Student: The target is TRIM71 from Mytilus: MMNKKGDKEFVYKHDQHSPTLITVPKRITSTNNGNIHVVDQISEDFSGKVVVLGHDGHLIYKYSGLSATNNTSPFKPRHIVTTPSDNVVVIDRDIPILHILNNNGHFVSYFNTEEIGIQFPYSLAFNTTGHLYIGCTKGAGHKSTEAKLYETNIAGF

The starting minibinder is: HNSKKKKDKDIEFSEKIEDEFIKQLKEHVDKMGDLIVLILIRQLLIQMKSSKNKKKFKKQIKALQKIAKKVIKRYNKKNPDKKVKMKDVDVN

Modelled complex:
Amino acid sequence: MMNKKGDKEFVYKHDQHSPTLITVPKRITSTNNGNIHVVDQISEDFSGKVVVLGHDGHLIYKYSGLSATNNTSPFKPRHIVTTPSDNVVVIDRDIPILHILNNNGHFVSYFNTEEIGIQFPYSLAFNTTGHLYIGCTKGAGHKSTEAKLYETNIAGF
Amino acid sequence: HNSKKKKDKDIEFSEKIEDEFIKQLKEHVDKMGDLIVLILIRQLLIQMKSSKNKKKFKKQIKALQKIAKKVIKRYNKKNPDKKVKMKDVDVN
């Protein structure tokens, strides 16, 4: 629990005694509403959450994945970027789905990257023209030792 | 390098991931609240120092400590009645 006065000392002092907001931060992105979205790994099997913090560090939301796609497999967020529309896109490590979240971390939609031939998306970037690039690892769906970069024509992020 | 290839590959890969996060942190440090930066650094320092291979994260630990010192100084200038000490972030 955080607020702007005495509780900042409380956060440092009591972080070990209450549920930790962040376990192992791996990647971050910011949205124009001032929120910070953190890919947080909570276990050695890469299970994790997207932790959304306000600009002052207070918890806004924790996104734990989709029950429909992560019901039998834990959500394993790997990569996150902010979209031109001020949403965020999250890659799952094992499931070939992009999760689109709004700037408060709530689920908006998903995209199955297998529809464009990508089984193991690894990284994301938006170029200056707003196109999403998806990097994938070698051996992932391409049966190749080479990492590959896909330019997508996905609009409306 | 020394006697075990597999060990050296795992360490090098892990160091690269943490270097990329530190780069992201530097890029976002002015867009994030100072306390968020310090919370993230604190959790990373705890992780790296509790690793049995903490010696191999020496460069990353030093970089995080440098960022934390800068952010603490900036934060304390703005908040003279509620100062943060380096030991609040680098808890050992």

Tutor: Every structure and effect here comes from comparing computed models, not from measurement.

Student: The binder's loop residue F13 only grazes the target's Y122. Can I order F13Y without expecting weaker binding?

Tutor: No, binding is predicted to drop. The tyrosine hydrogen-bonds to the target's R78 and rests against Y122, but the binder shifts. Those added contacts don't explain the loss.

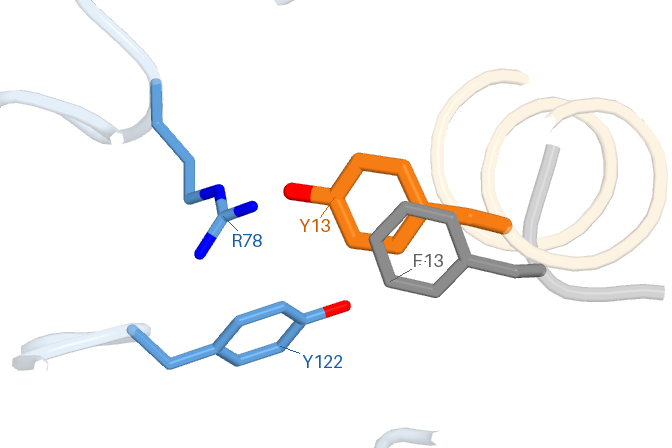
F13Y near target R78 and Y122, with the old binder laid onto the new pose; the old side chain is gray, the new one orange and target residues blue. Each close-up shows one of several predicted models, with close polar atoms joined by dashes; some don't hold up in repeat predictions, and the text doesn't count them.

Student: Q47, in the binder's second helix, lies against target V24, while loop residue K82 has no lasting contact. Does the Q47M, K82G mutant retain less predicted affinity than the reference, our best design so far?

Tutor: Yes, it retains less in the model. Methionine adds target T23, but the binder moves, losing E18's salt bridge to target K26 and L40's packing with target P25 and V38. Those losses may outweigh the gain, and either mutation could be responsible.

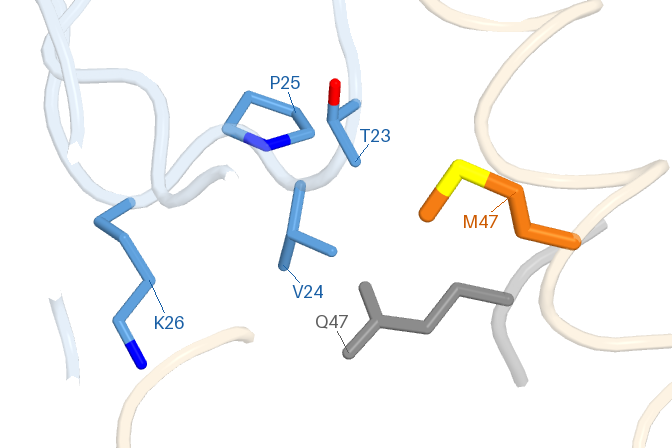
Q47M beside target T23, V24, P25 and K26.

Student: In the binder's first helix, E20 forms a salt bridge with target R27, and H28 leans on target I28. If I drop E20K with H28Y from the panel, would I miss a better binder?

Tutor: No, predicted binding declines. Tyrosine covers target I28 and T29, but lysine puts a positive charge beside R27, a plausible penalty. The same E18 and L40 contacts go too.

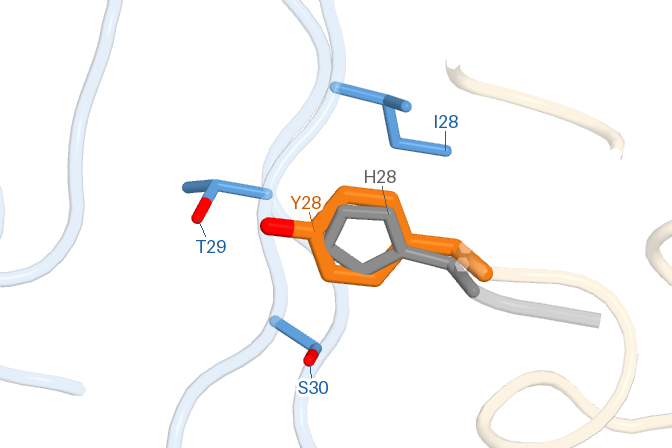
H28Y beside target I28, T29 and S30.

Student: Binder Q24 touches target R27 and I28 and hydrogen-bonds to the I28 backbone. K31 brushes target S30, and R42 has no stable partner. How does Q24W, K31Q, R42H rank against the reference?

Tutor: The reference is predicted to bind far more strongly. The mutant can't be placed reliably. I suspect the bulky tryptophan, which can't accept a hydrogen bond as glutamine does, but it isn't tested alone.

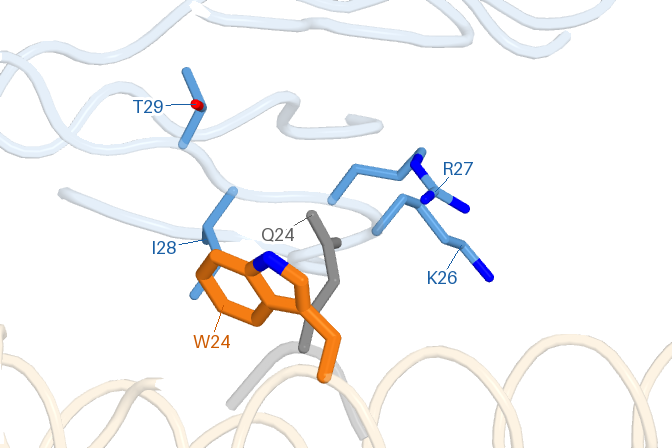
Q24W laid onto the earlier design's pose, near target K26, R27, I28 and T29.

Student: Can I safely order E20R, G33T and K82R together? Binder E20 pairs with target R27, loop residue G33 bonds backbone to backbone with target H55, and K82 is free.

Tutor: No, predicted binding falls sharply, and no convincing complex emerges. Another positive charge facing R27 could be the trouble, though the branched threonine might also strain the loop.

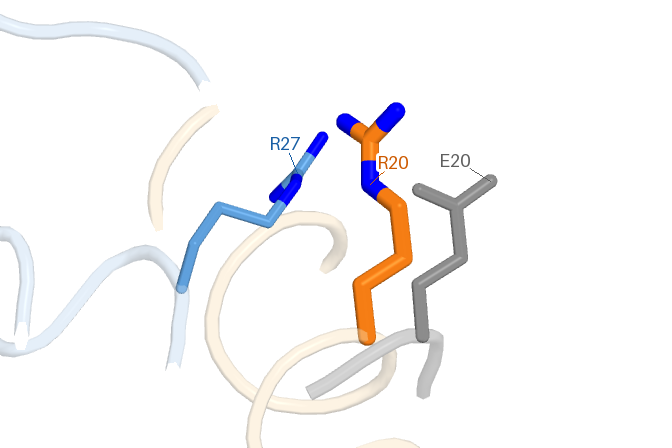
E20R with target R27.

Student: The binder's I36, in the second helix, contacts the target's I36, H55 and G57. Does I36V lose predicted affinity?

Tutor: No, it is predicted to hold more, so it becomes the reference. Valine keeps the contact with target I36 while easing away from H55 and G57. Losing a carbon may relieve crowding against that loop.

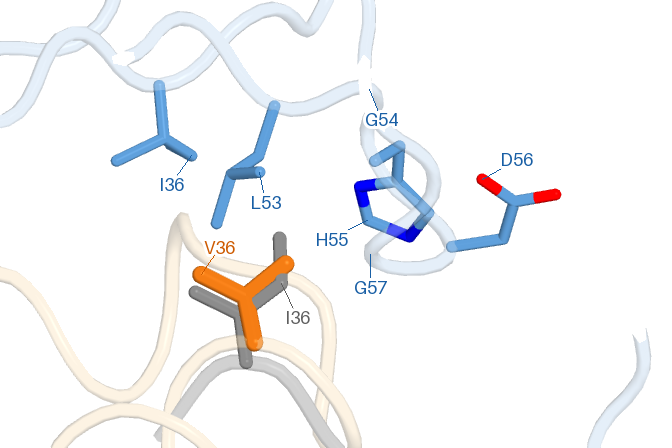
I36V among target I36, L53, G54, H55, D56 and G57.

Student: Binder K6, on a strand, makes no steady contact, and L44 in the second helix sits on target P25. Would skipping K6E with L44E cost me a better binder?

Tutor: No, expected binding is far weaker, with no trustworthy placement. L44E is the likelier cause, since a carboxylate against a proline ring would give up water without gaining a partner.

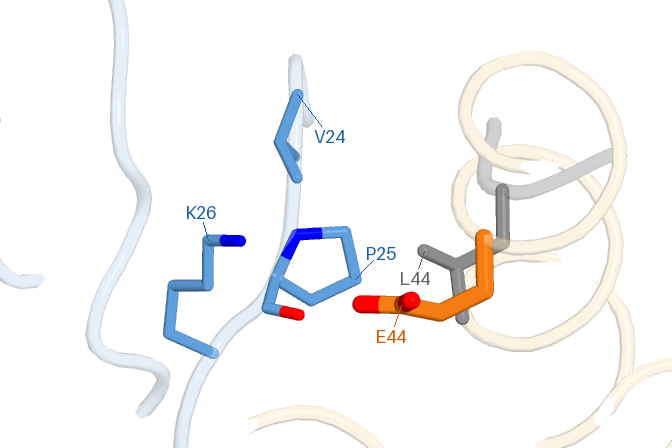
L44E near target V24, P25 and K26.

Student: Binder Q47 rests on target V24, and loop residue D88 lies near the target's similarly charged E9. How does Q47H with D88E rank?

Tutor: The mutant appears far stronger in the predictions, and both mutations carry forward. Histidine touches T23 and V24 and hydrogen-bonds to the T23 backbone, while E88 is clear of E9. Elsewhere, the binder's E12 backbone bonds to target K26, and R42 meets target F10. The new polar contacts or the eased repulsion could help, but I can't divide the credit.

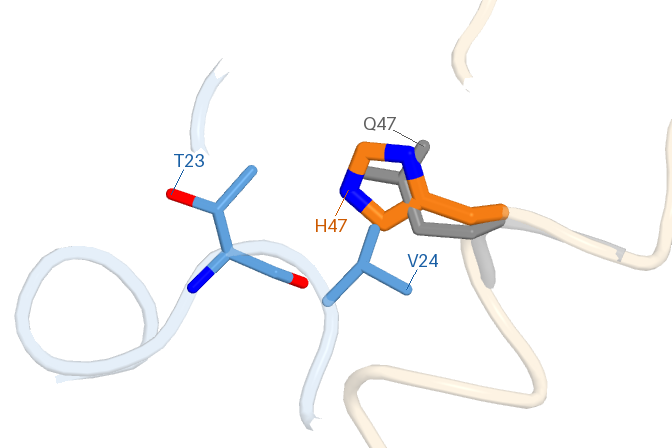
Q47H beside target T23 and V24.

Student: Binder L44 still sits on target P25. Can I order L44M without worry?

Tutor: No, the model has binding dropping. Methionine reaches both V24 and P25, but the binder shifts and its I11 leaves target V24, Q41 and I42. The side chain seems chemically suitable, so the cost may lie in that rearrangement.

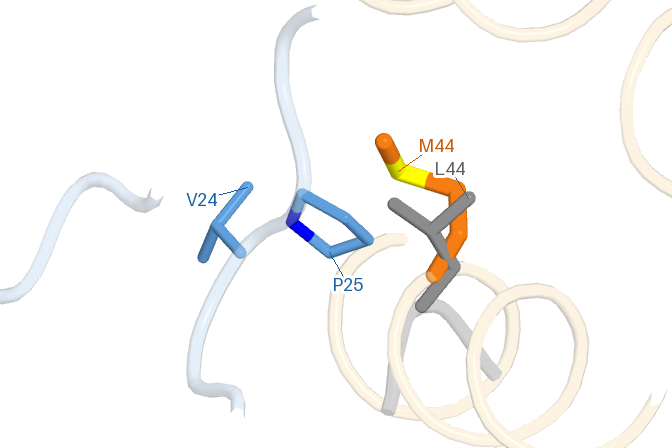
L44M beside target V24 and P25.

Student: Binder E12, in a loop, bonds through its backbone to target K26. Does E12K retain less predicted affinity?

Tutor: Yes, less in the model. The bond disappears, the pose changes and I11 loses the same partners. Lysine has the same backbone, so the effect is probably indirect, perhaps through the loss of an acid near K26.

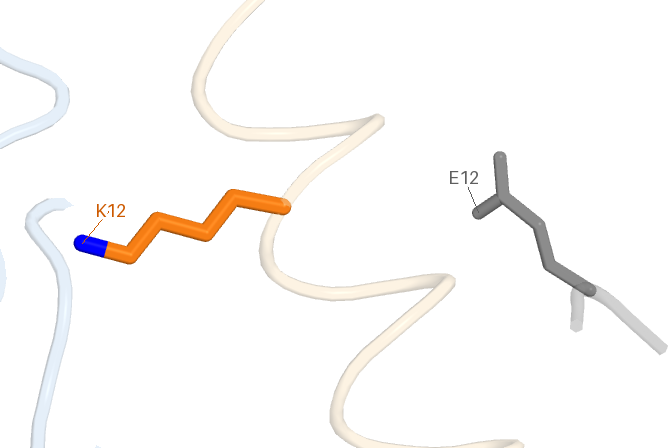
E12K with the old binder laid onto the new pose, and no target residue close enough to draw.

Student: In this reference, binder E20 only skims target R27, and L35 in the second helix skims target F10 and D56. I'm tempted to drop E20D with L35M. Would I miss an improvement?

Tutor: No, computed binding declines. Aspartate stays marginal at R27, while methionine settles against target F10 and H14. The shifted binder gains contacts, including a salt bridge from its K52 to target E44, but again loses those of I11. The contacts give no clear explanation.

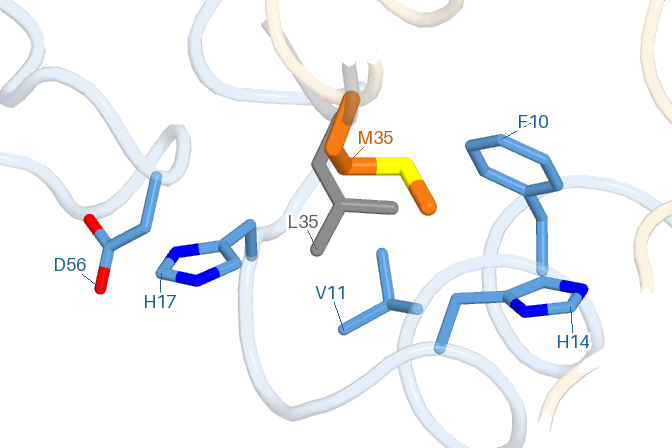
L35M among target F10, V11, H14, H17 and D56.

Student: Binder F13 now lies on target V24, and loop residue K85 shares a backbone hydrogen bond with target F10. Which is predicted to bind more strongly, F13Y with K85E or the reference?

Tutor: The reference does in the model. Tyrosine finds no steady partner, and E85 only grazes target E9, F10 and V11. Other binder residues gather around F10, while I11 is displaced. F13Y also loses on its own earlier, so its hydroxyl may be unwelcome.

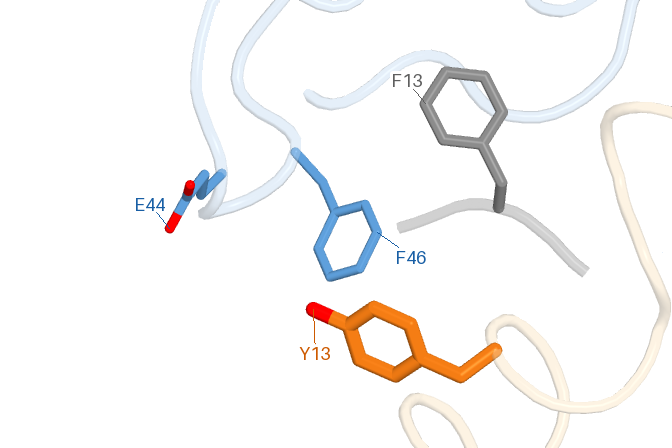
F13Y near target E44 and F46, with the old binder laid onto the new pose.

Student: Can I order K9A, E12S and K83R together without worry? Of these binder loop residues, only E12 has a steady contact, its backbone bond to target K26.

Tutor: No, predicted binding drops. Alanine brushes target T145 and the R83 backbone bonds to target K13, but serine loses K26 and I11's contacts go as the binder moves. Both replacements for E12 lose that bond, hinting that glutamate helps position this loop.

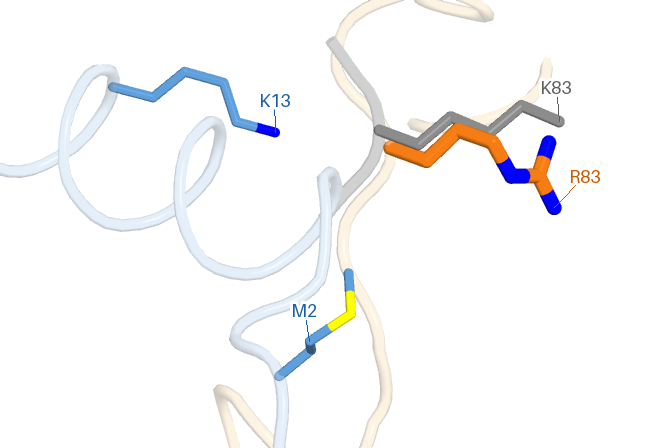
K83R near target M2 and K13.

Student: Binder Q24 touches target R27 and I28 and bonds to the I28 backbone, H28 leans on target I28, and L44 on target P25. Does Q24D, H28E, L44M retain less predicted affinity?

Tutor: No, the prediction gives it more, and all three mutations enter the reference. Aspartate keeps the old contacts and adds a salt bridge to R27. Glutamate lies along target T29 and hydrogen-bonds to both the side chain and backbone of S30. Methionine stays on P25. Since L44M loses alone, the acids probably drive the gain. I11's contacts vanish here too, so they aren't indispensable.

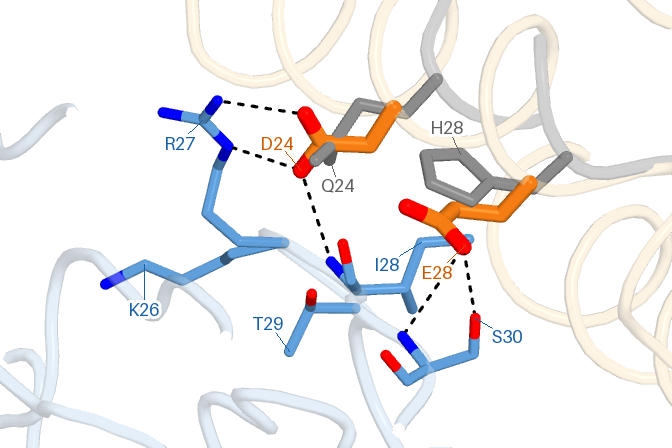
Q24D and H28E along target K26, R27, I28, T29 and S30.

Student: Binder F21, in the first helix, covers target P25. In the loops, M32 touches target I36 and K83 grazes target D7. Would dropping F21K, M32Y, K83F mean missing a better binder?

Tutor: No, predicted binding is much weaker, and the model can't settle on a complex. Lysine would replace a hydrophobic contact with a charge close to target K26 and R27. That seems costly, though either new aromatic could contribute.

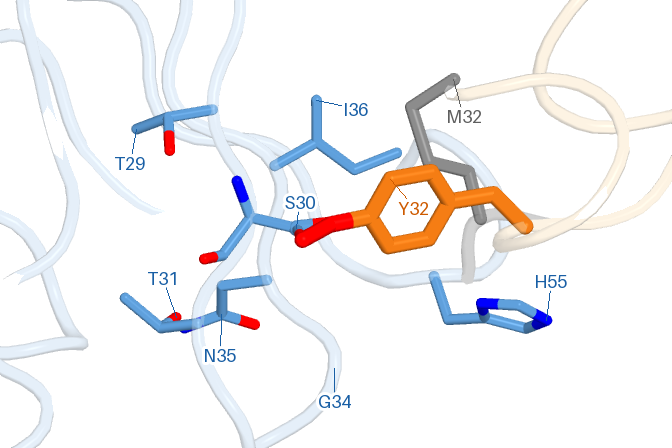
M32Y near target T29, S30, T31, I36 and H55.

Student: Binder G33 has its backbone bond to target H55, and K82 has no steady partner. How does G33F with K82R rank?

Tutor: They look about equivalent in predicted binding, so the reference stays. Phenylalanine keeps the bond and lies against target H55 and D56, and arginine bonds to the backbone of target H14. Binder E28 loses its bond to the S30 backbone, perhaps offsetting those gains. Glycine evidently isn't required here, and K82R alone is unlikely to explain the earlier collapse with E20R and G33T.

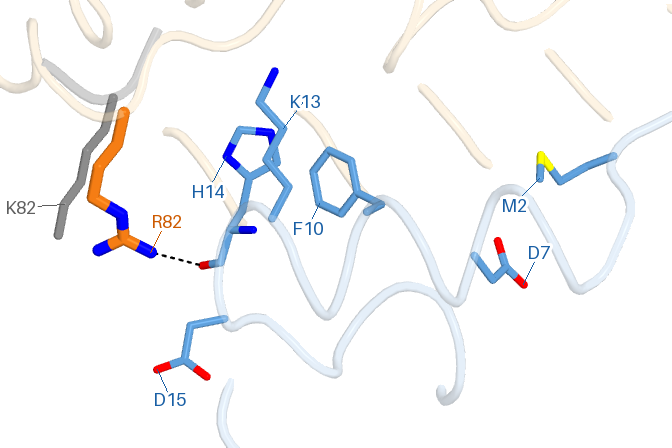
K82R near target D7, F10, K13, H14 and D15.

Student: Binder S3, in a loop, has no steady contact, and V36 lightly touches the target from L53 through G57. Can I order S3Y with V36K without worry?

Tutor: No, binding is expected to fall sharply. Tyrosine stays unengaged. Lysine forms a salt bridge with target D15 and hydrogen bonds with S18 and G57, but the binder shifts. Its L40 leaves target I28 and V38, and E28 loses the S30 backbone. A long, charged side chain here probably disrupts more than it adds.

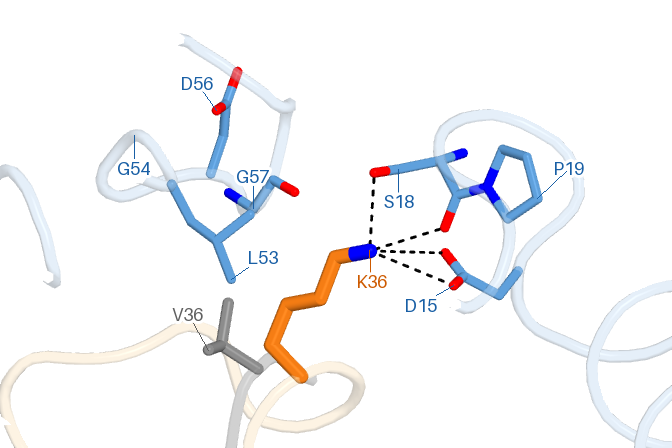
V36K among target D15, S18, P19, L53 and G57.

Student: Which design comes out best overall?

Tutor: The one carrying Q24D, H28E, I36V, L44M, Q47H and D88E. Its modelled interface is confident, and it is predicted to bind far better than the start: HNSKKKKDKDIEFSEKIEDEFIKDLKEEVDKMGDLVVLILIRQMLIHMKSSKNKKKFKKQIKALQKIAKKVIKRYNKKNPDKKVKMKEVDVN

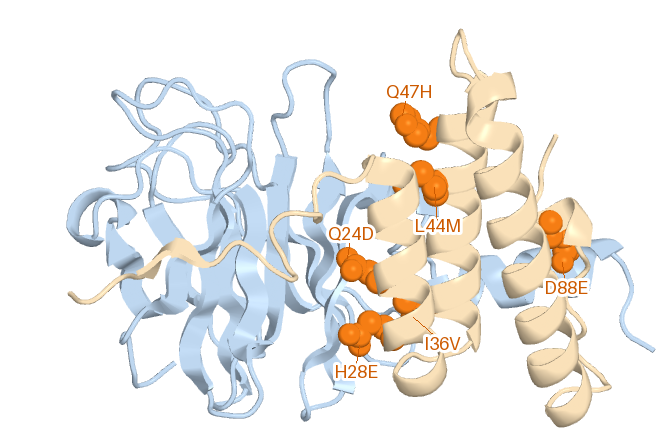
The final complex, with the target pale blue, the binder pale orange and the side chains that differ from the start as orange spheres.

Student: So what does this target want from a binder?

Tutor: The predictions favor hydrophobic cover around the target's I22 to I28 stretch, with polar contacts alongside. Binder F21, L40 and M44 converge on target P25, L40 also reaches I22, I28 and V38, and M32 covers target I36. Binder Q43 bonds to the I22 backbone. H47 lies on V24, though its T23 bond doesn't persist in the final model.

Along the first helix, they favor acids: E20 and D24 paired with target R27, and E28 bonding to S30. Position 36 does best small and nonpolar, while position 33 can take a larger side chain and keep its backbone bond to target H55.

They argue against positive charge at binder positions 20, 21 and 36, an acid at 44, tryptophan at 24, tyrosine at 13 and replacing E12, although most of those changes come with companion mutations. They also warn against trusting a new contact by itself, since several mutants gain one while shifting the binder and losing predicted affinity.